User: Which surface of the target does this nanobody cover? The target is HypA from Gemmatimonadota, a nickel metallochaperone for hydrogenase maturation.

Target sequence: MHEMSLALEVCRIAKRHVSREQLEQIVEVGIEVGDQSGVEPDSLEFWLESMLTTPPFKQGRPVITRVRGDVLRVSYLEVDDGRPDD

Starting nanobody: QVQLVESGGGVVQPGRSLRLSCAASGFTSSFDIMGWYRQAPGKQRELVASINSNTGNTYYADSVKGRFTISRDNSKNTMYLQMNSLKPEDTAVYYCAKLFLGTDLTITAVWGQGTQVTVSS

Here is the predicted structure of the unmutated complex.
């Protein structure tokens, strides 16, 4: 599955870029998907939504931006650590 | 362990409908992704439709959008694929699958044995 494998890779990138504790605090993952990339955005979104809400993640949501060209790129990670009394 | 059993396949004329069922047995986790895949002779297995059991989000391949509907009845631990307006190109063995994501980001899949769907005049 092409898009499933790509979603796993996005999750691996996120795992490398934050601490283990912060994985559950990821709320948003921005991804740019080009129209020449060969990636179906709706399929990628489905897999990412599924993976980013499963341990070691908790509450992440993909935000896919469609761009021109042969582009596939994680553009940002948004972390919400909340305060303890939230 | 989880076992998956498909049913509902058969031979039908173009334009008719079939409903596939996938019964899961064994204890399952609270989170899973279930889906229907199909494989026509000489072709690679392709994803037809998926459903996330926790969020209810669905995905459909472009070739089946508007004609097929995936659903799940959690009380019966059964997933369905309603296939309307069937076409000869829908002819394939249909497999249900259940996918689990491990905390180490590995995927484990359980597959059913498949049910044949044949659409011909």
């Amino acid at each position: 599955m092409h898009e499933m494998s790509l979603a796993l890779e996005v999750c691996r990138i996120a795992k490398r870029h934050v601490s283990r504790e912060q994985l559950e605090q990821i709320v948003e993952v921005g991804i740019e998907v080009g129209d020449q990339s060969g990636v179906e955005p709706d399929s990628l979104e489905f897999w990412l939504e599924s993976m980013l809400t499963t341990p070691p993640f908790k509450q992440g949501r993909p935000v896919i931006t469609r761009v021109r060209g042969d582009v596939l790129r994680v553009s940002y990670l948004e972390v919400d650590d909340g305060r303890p009394d939230d | 362990q989880v076992q998956l059993v498909e049913s509902g396949g058969g031979v039908v004329q173009p334009g008719r409908s079939l409903r596939l069922s996938c019964a899961a047995s064994g204890f399952t986790s609270s989170f899973d992704i279930m889906g229907w895949y199909r494989q026509a002779p000489g072709k690679q297995r392709e994803l037809v439709a998926s459903i996330n059991s926790n969020t209810g989000n669905t995905y459909y391949a472009d070739s089946v959008k508007g004609r097929f509907t995936i659903s799940r009845d959690n009380s019966k631990n059964t997933m369905y694929l309603q296939m309307n307006s069937l076409k000869p190109e829908d002819t394939a063995v249909y497999y249900c699958a259940k996918l689990f994501l491990g905390t180490d980001l590995t995927i484990t899949a359980v597959w059913g044995q498949g049910t044949q769907v044949t659409v011909s005049s």

Expert: It covers a mostly helical surface, including the target's hydrophobic M4, L8, F46, W47 and M51 and its polar D42, S43 and S50. Numbering runs sequentially along each chain, without an antibody scheme. All structures and outcomes here are computed predictions, untested by experiment. Each mutant is compared with the parent sequence, meaning the best design so far.

User: The binder's Y59, in CDR2, rests against target D42, S43 and F46. What does Y59->K do?

Expert: Predicted affinity falls sharply, and the mutant has no reliable bound arrangement. Lysine might seem suited to the target's acidic D42, but a flexible, charged chain is probably a poor substitute for a ring beside F46.

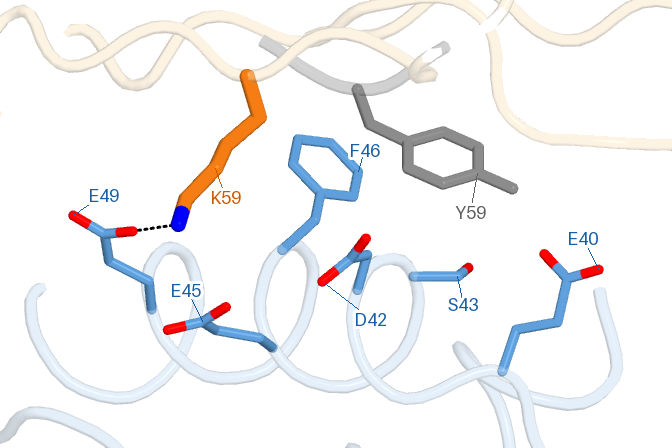
Y59->K near target D42, S43 and F46, with the old side chain gray, the new one orange and target residues blue. These views use one predicted model apiece and draw its polar contacts as dashes; some don't hold up in repeat predictions, and the text doesn't count them.

User: In CDR1, I33 touches target F46, W47 and S50. How about I33->H?

Expert: This mutant is a much poorer predicted binder and cannot be placed with confidence. A polar ring may fit badly where an aliphatic side chain meets two target aromatics.

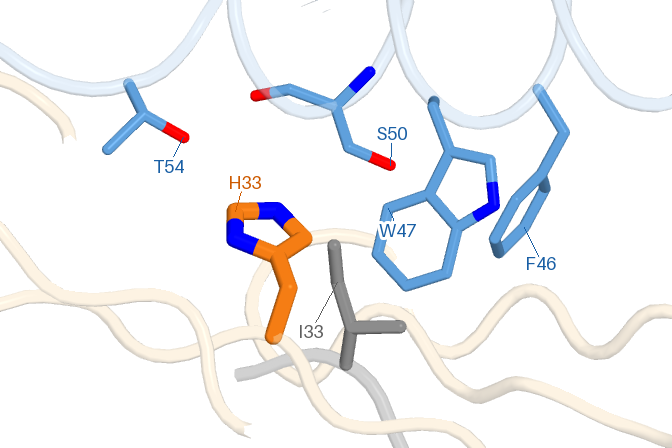
I33->H beside target F46, W47, S50 and T54.

User: Does Y59->L suit the tyrosine's place against target D42, S43 and F46?

Expert: Predicted affinity decreases. The new contacts are uncertain, but leucine plausibly offers something to the target's F46 while leaving its polar neighbours without a partner.

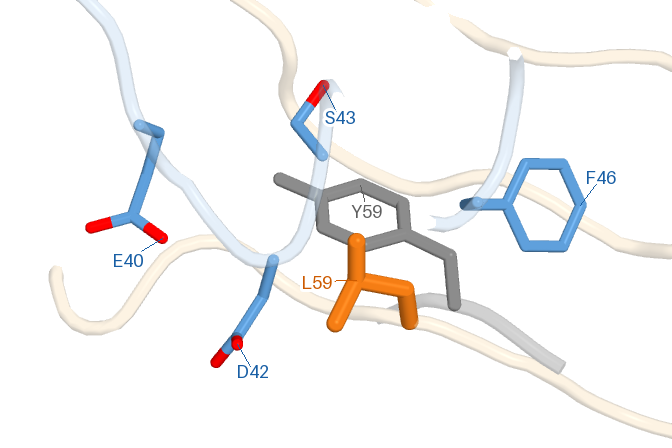
Y59->L with target E40, D42, S43 and F46.

User: I51 in CDR2 only grazes target F46. What happens with I51->Y?

Expert: The edit is expected to reduce affinity, and no dependable pose emerges. So slight a contact explains little; the bulky tyrosine may instead disturb the nanobody's own packing.

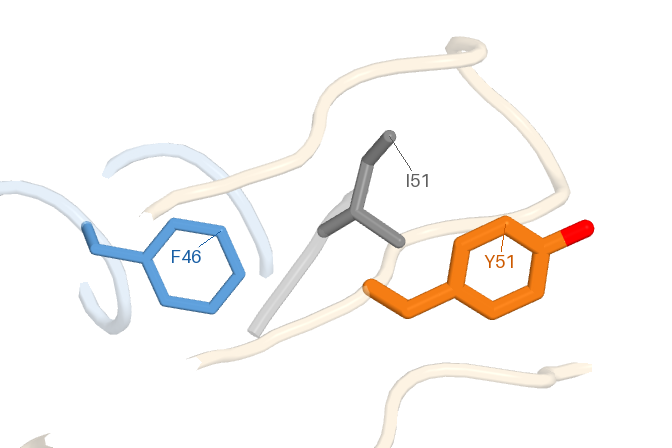
I51->Y next to target F46.

User: Its neighbour N52 lies against target F46 and hydrogen-bonds to target S50. What about N52->Y?

Expert: Predicted affinity falls steeply, with no clear binding geometry. The likely cost is replacing a compact hydrogen-bonding group with a ring too large for the space.

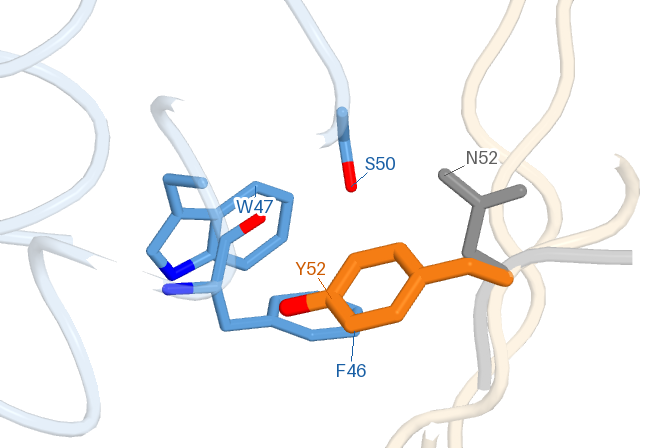
N52->Y, laid onto the parent's pose, with target F46, W47 and S50.

User: In CDR3, L99 contacts target M4 and W47. How does L99->D fare?

Expert: It is a far poorer predicted binder. Its placement is unresolved, but burying a carboxylate against two hydrophobic side chains is probably costly.

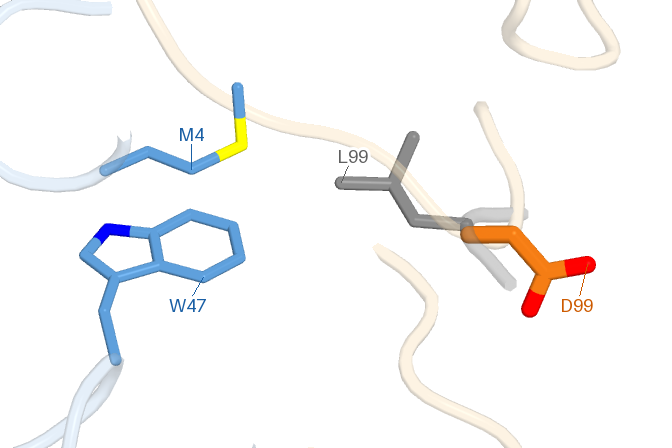
L99->D, overlaid on the parent's pose, near target M4 and W47.

User: T103, also in CDR3, has no consistent target contact. Does T103->E matter?

Expert: Predicted affinity rises, and this mutant becomes the parent sequence. E103 brushes target K15, P55 and P56. Elsewhere, binder F31 gains contact with target M51, and binder I107 with target M4. Attraction between glutamate and lysine may help settle the loop, though the direct contact is light.

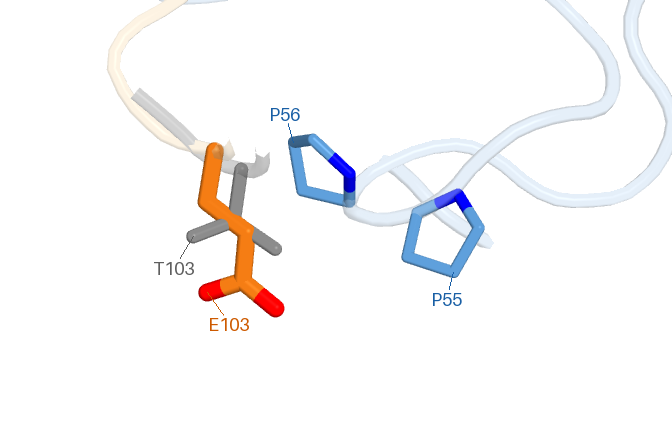
T103->E near target P55 and P56.

User: What about I51->V, where the binder's isoleucine just skims target F46?

Expert: Predicted affinity is essentially unchanged, so I51 stays. Valine makes the same glancing contact, suggesting that this position accepts a smaller aliphatic residue more readily than a large ring.

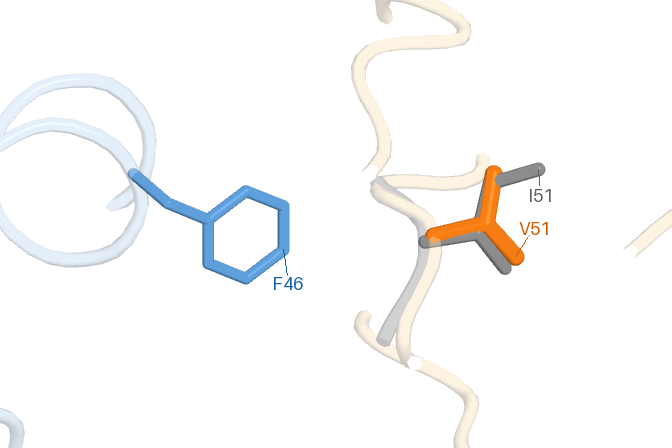
I51->V beside target F46.

User: L105 in CDR3 sits against target C11 and R12, and its backbone hydrogen-bonds to that arginine. What follows from L105->K?

Expert: The edit is expected to reduce affinity greatly, and the modelled complex is unreliable. Lysine probably sacrifices hydrophobic packing while bringing positive charge close to target R12 and K15.

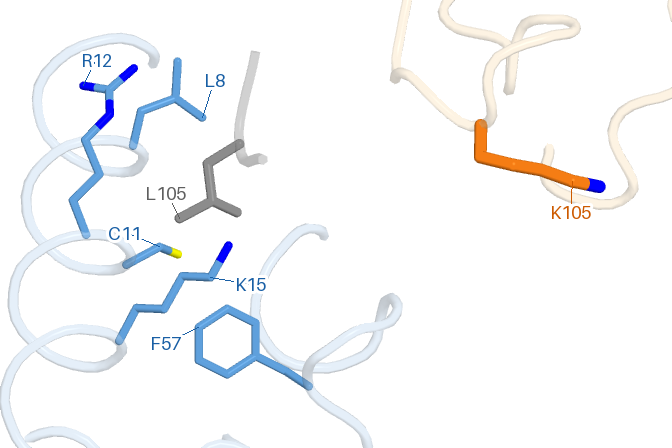
L105->K, laid onto the parent's pose, among target L8, C11, R12, K15 and F57.

User: In the current parent sequence, L99 leans on target W47. What does L99->H do?

Expert: It gives a better predicted binder, and H99 is carried forward with E103. Histidine touches both M4 and W47 of the target. Its flat, often neutral ring may fit against them without the penalty of burying a charge.

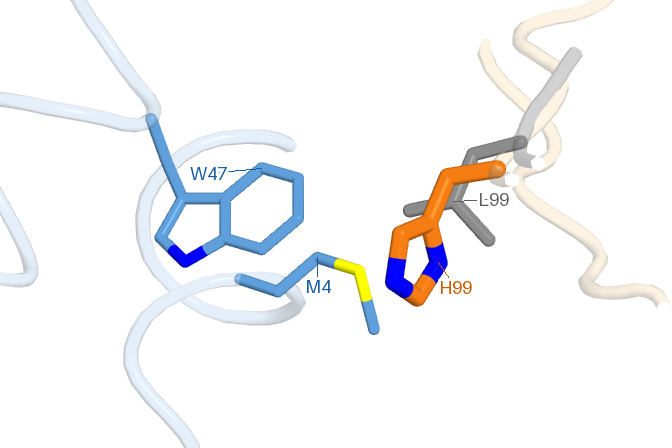
L99->H with target M4 and W47.

User: And Y59->N, replacing the ring that meets target D42, S43 and F46?

Expert: Predicted affinity holds about level, and Y59 is retained. Asparagine touches target S43 and F46 and hydrogen-bonds to the serine, while binder K65 loses its salt bridge to target D42. The gain and loss may roughly cancel.

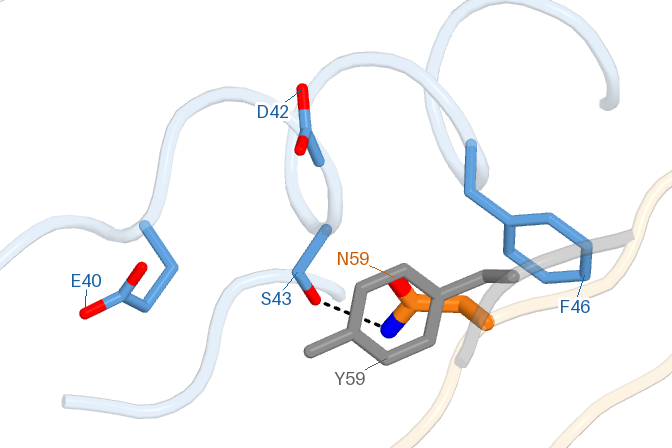
Y59->N near target E40, D42, S43 and F46.

User: N57 in CDR2 hydrogen-bonds to target E49. How does N57->D compare?

Expert: Predicted affinity decreases. Aspartate puts a negative charge close to that glutamate, so despite its similar shape, it probably trades a hydrogen bond for repulsion.

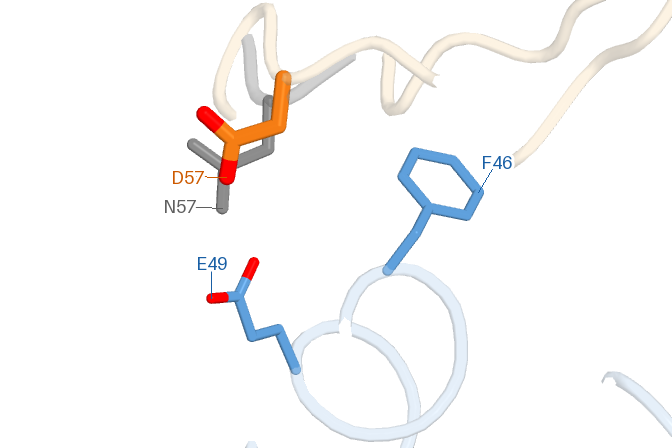
N57->D beside target F46 and E49.

User: The binder's H99 contacts target M4 and W47. What happens with H99->A?

Expert: This is a much poorer predicted binder, without a trustworthy pose. A lone methyl group likely leaves a gap against those target side chains.

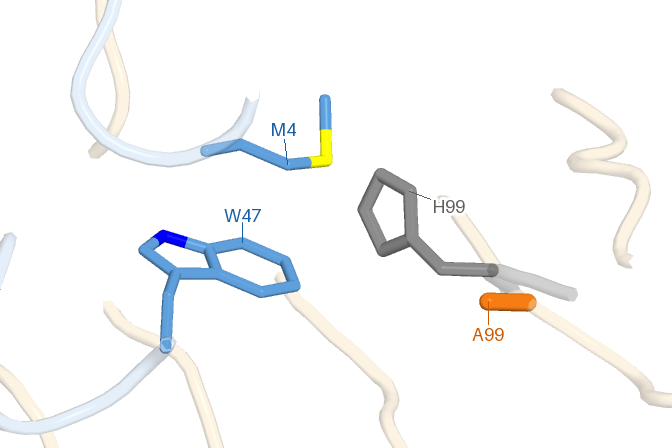
H99->A, overlaid on the parent's pose, with target M4 and W47.

User: T58 in CDR2 has only a faint contact with target F46. What about T58->E?

Expert: Predicted affinity hardly moves, and the edit is not kept. Glutamate touches the same residue just as faintly, so its charge probably lies clear of the interface.

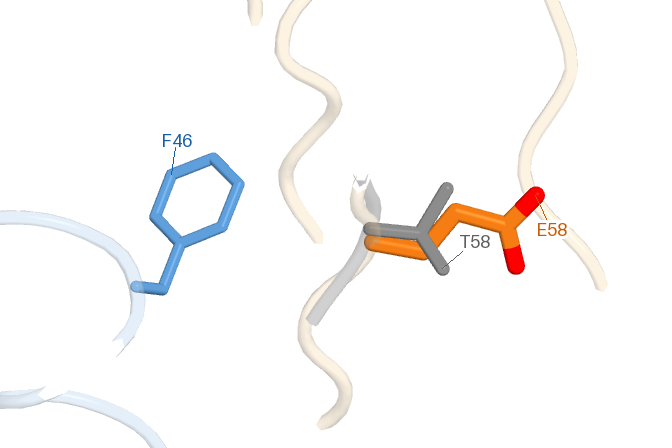
T58->E next to target F46.

User: How does Y59->H fare at the tyrosine's site on target D42, S43 and F46?

Expert: It is an equally good predicted binder, or nearly so, and Y59 stays. Histidine keeps those contacts, although the salt bridge from binder K65 to target D42 disappears. A polar ring seems able to serve this mixed surface much as tyrosine does.

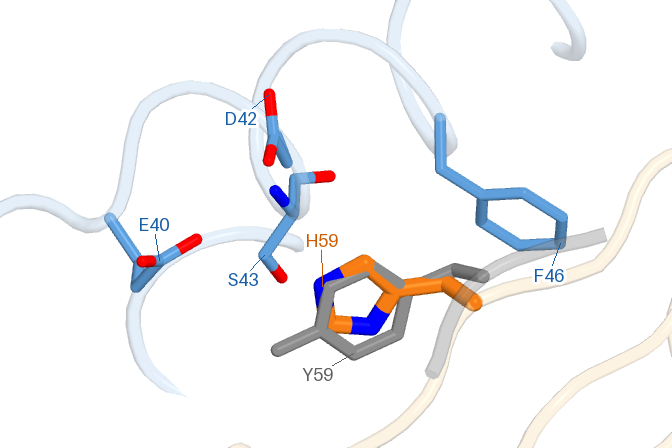
Y59->H with target E40, D42, S43 and F46.

User: Binder I33 still touches target F46, W47 and S50. What does I33->V do?

Expert: Predicted affinity increases, and V33 joins the parent sequence. Valine keeps target F46 and W47 but gives up target S50, while the binder's framework L47 gains contact with target W47. Trimming one carbon while staying hydrophobic may let the surfaces seat more closely.

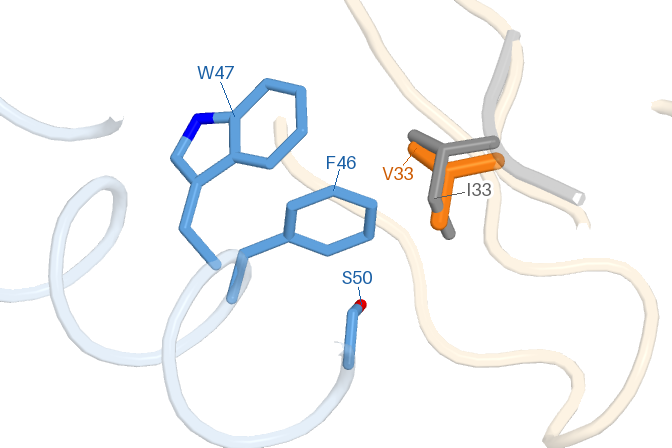
I33->V beside target F46, W47 and S50.

User: I107 in CDR3 lies against target M4 and L8. How about I107->M?

Expert: There is no appreciable change in predicted affinity, so I107 remains. Methionine keeps both partners. Binder Y59 gains packing and a hydrogen bond with target E40, but binder L101 loses target T54, perhaps an even exchange.

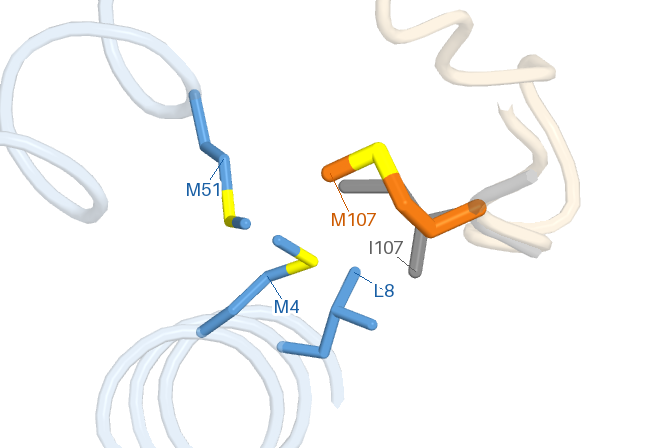
I107->M near target M4, L8 and M51.

User: In this parent sequence, H99 rests on target W47. What follows from H99->Y?

Expert: The edit is expected to reduce affinity. Tyrosine reaches target M4 as well as W47, but binder L47 loses its contact with that tryptophan. The larger ring may prop the surfaces apart.

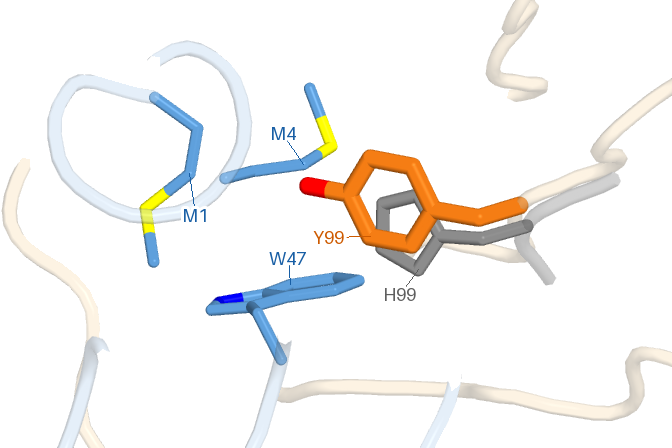
H99->Y with target M1, M4 and W47.

User: And I107->F, where the binder's isoleucine meets target M4 and L8?

Expert: Predicted affinity stays about the same, and the parent sequence stands. Phenylalanine keeps those partners and adds target W47 and M51. However, binder F31 loses target W47, and binder L105 loses its backbone hydrogen bond to target R12. The extra reach seems to come at its neighbours' expense.

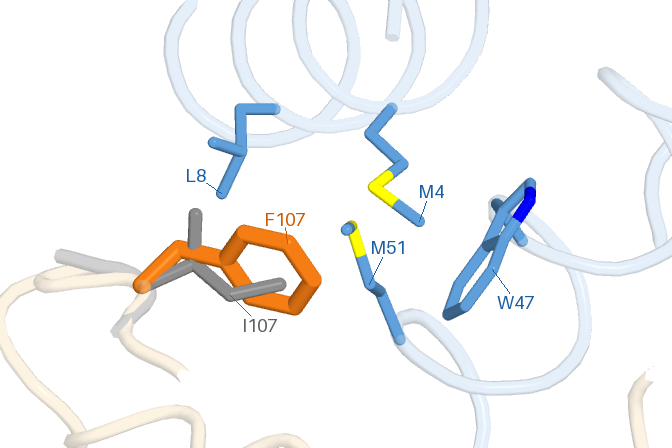
I107->F among target M4, L8, W47 and M51.

User: Which design is best overall?

Expert: The one carrying T103->E, L99->H and I33->V. It is a far better predicted binder than the start, with moderate confidence in its modelled interface.

Final sequence: QVQLVESGGGVVQPGRSLRLSCAASGFTSSFDVMGWYRQAPGKQRELVASINSNTGNTYYADSVKGRFTISRDNSKNTMYLQMNSLKPEDTAVYYCAKHFLGEDLTITAVWGQGTQVTVSS

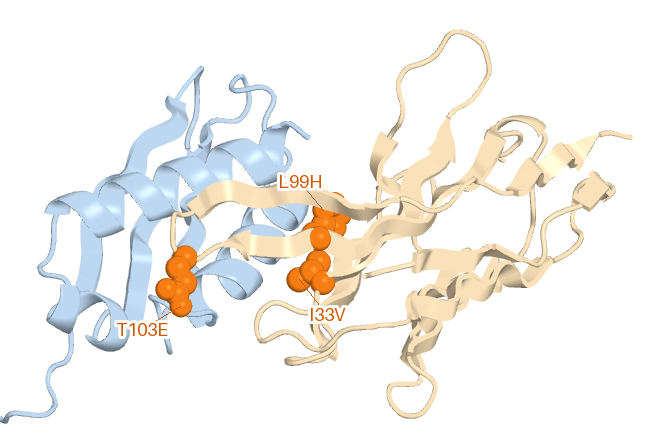
The whole final complex, with the target pale blue, the binder pale orange and side chains that differ from the start as orange spheres.

User: What does this target want from a binder?

Expert: The predictions favor closely sized side chains over the target's F46, W47 and M51, covered by binder F31, V33, L47, H99 and L101. Binder position 33 does best with small, hydrophobic valine. At 99, histidine leads leucine, while alanine appears too small, tyrosine too large and aspartate's charge unsuitable. Position 107 accepts isoleucine, methionine or phenylalanine against target M4 and L8.

In CDR2, the predictions favor neutral hydrogen-bonding groups: N52 for target S50, N57 for target E49, and tyrosine, histidine or asparagine at 59. Near the target's basic R12 and K15, they favor hydrophobic L105 and acidic E103 in the binder, the latter forming a backbone hydrogen bond with K15 in the final model.

On the binder, they argue against histidine at 33, tyrosine at 51 or 52, lysine or leucine at 59, and charges at 57 or 105 that match the facing target residues. Extra contacts seem to add little predicted affinity when they displace existing ones.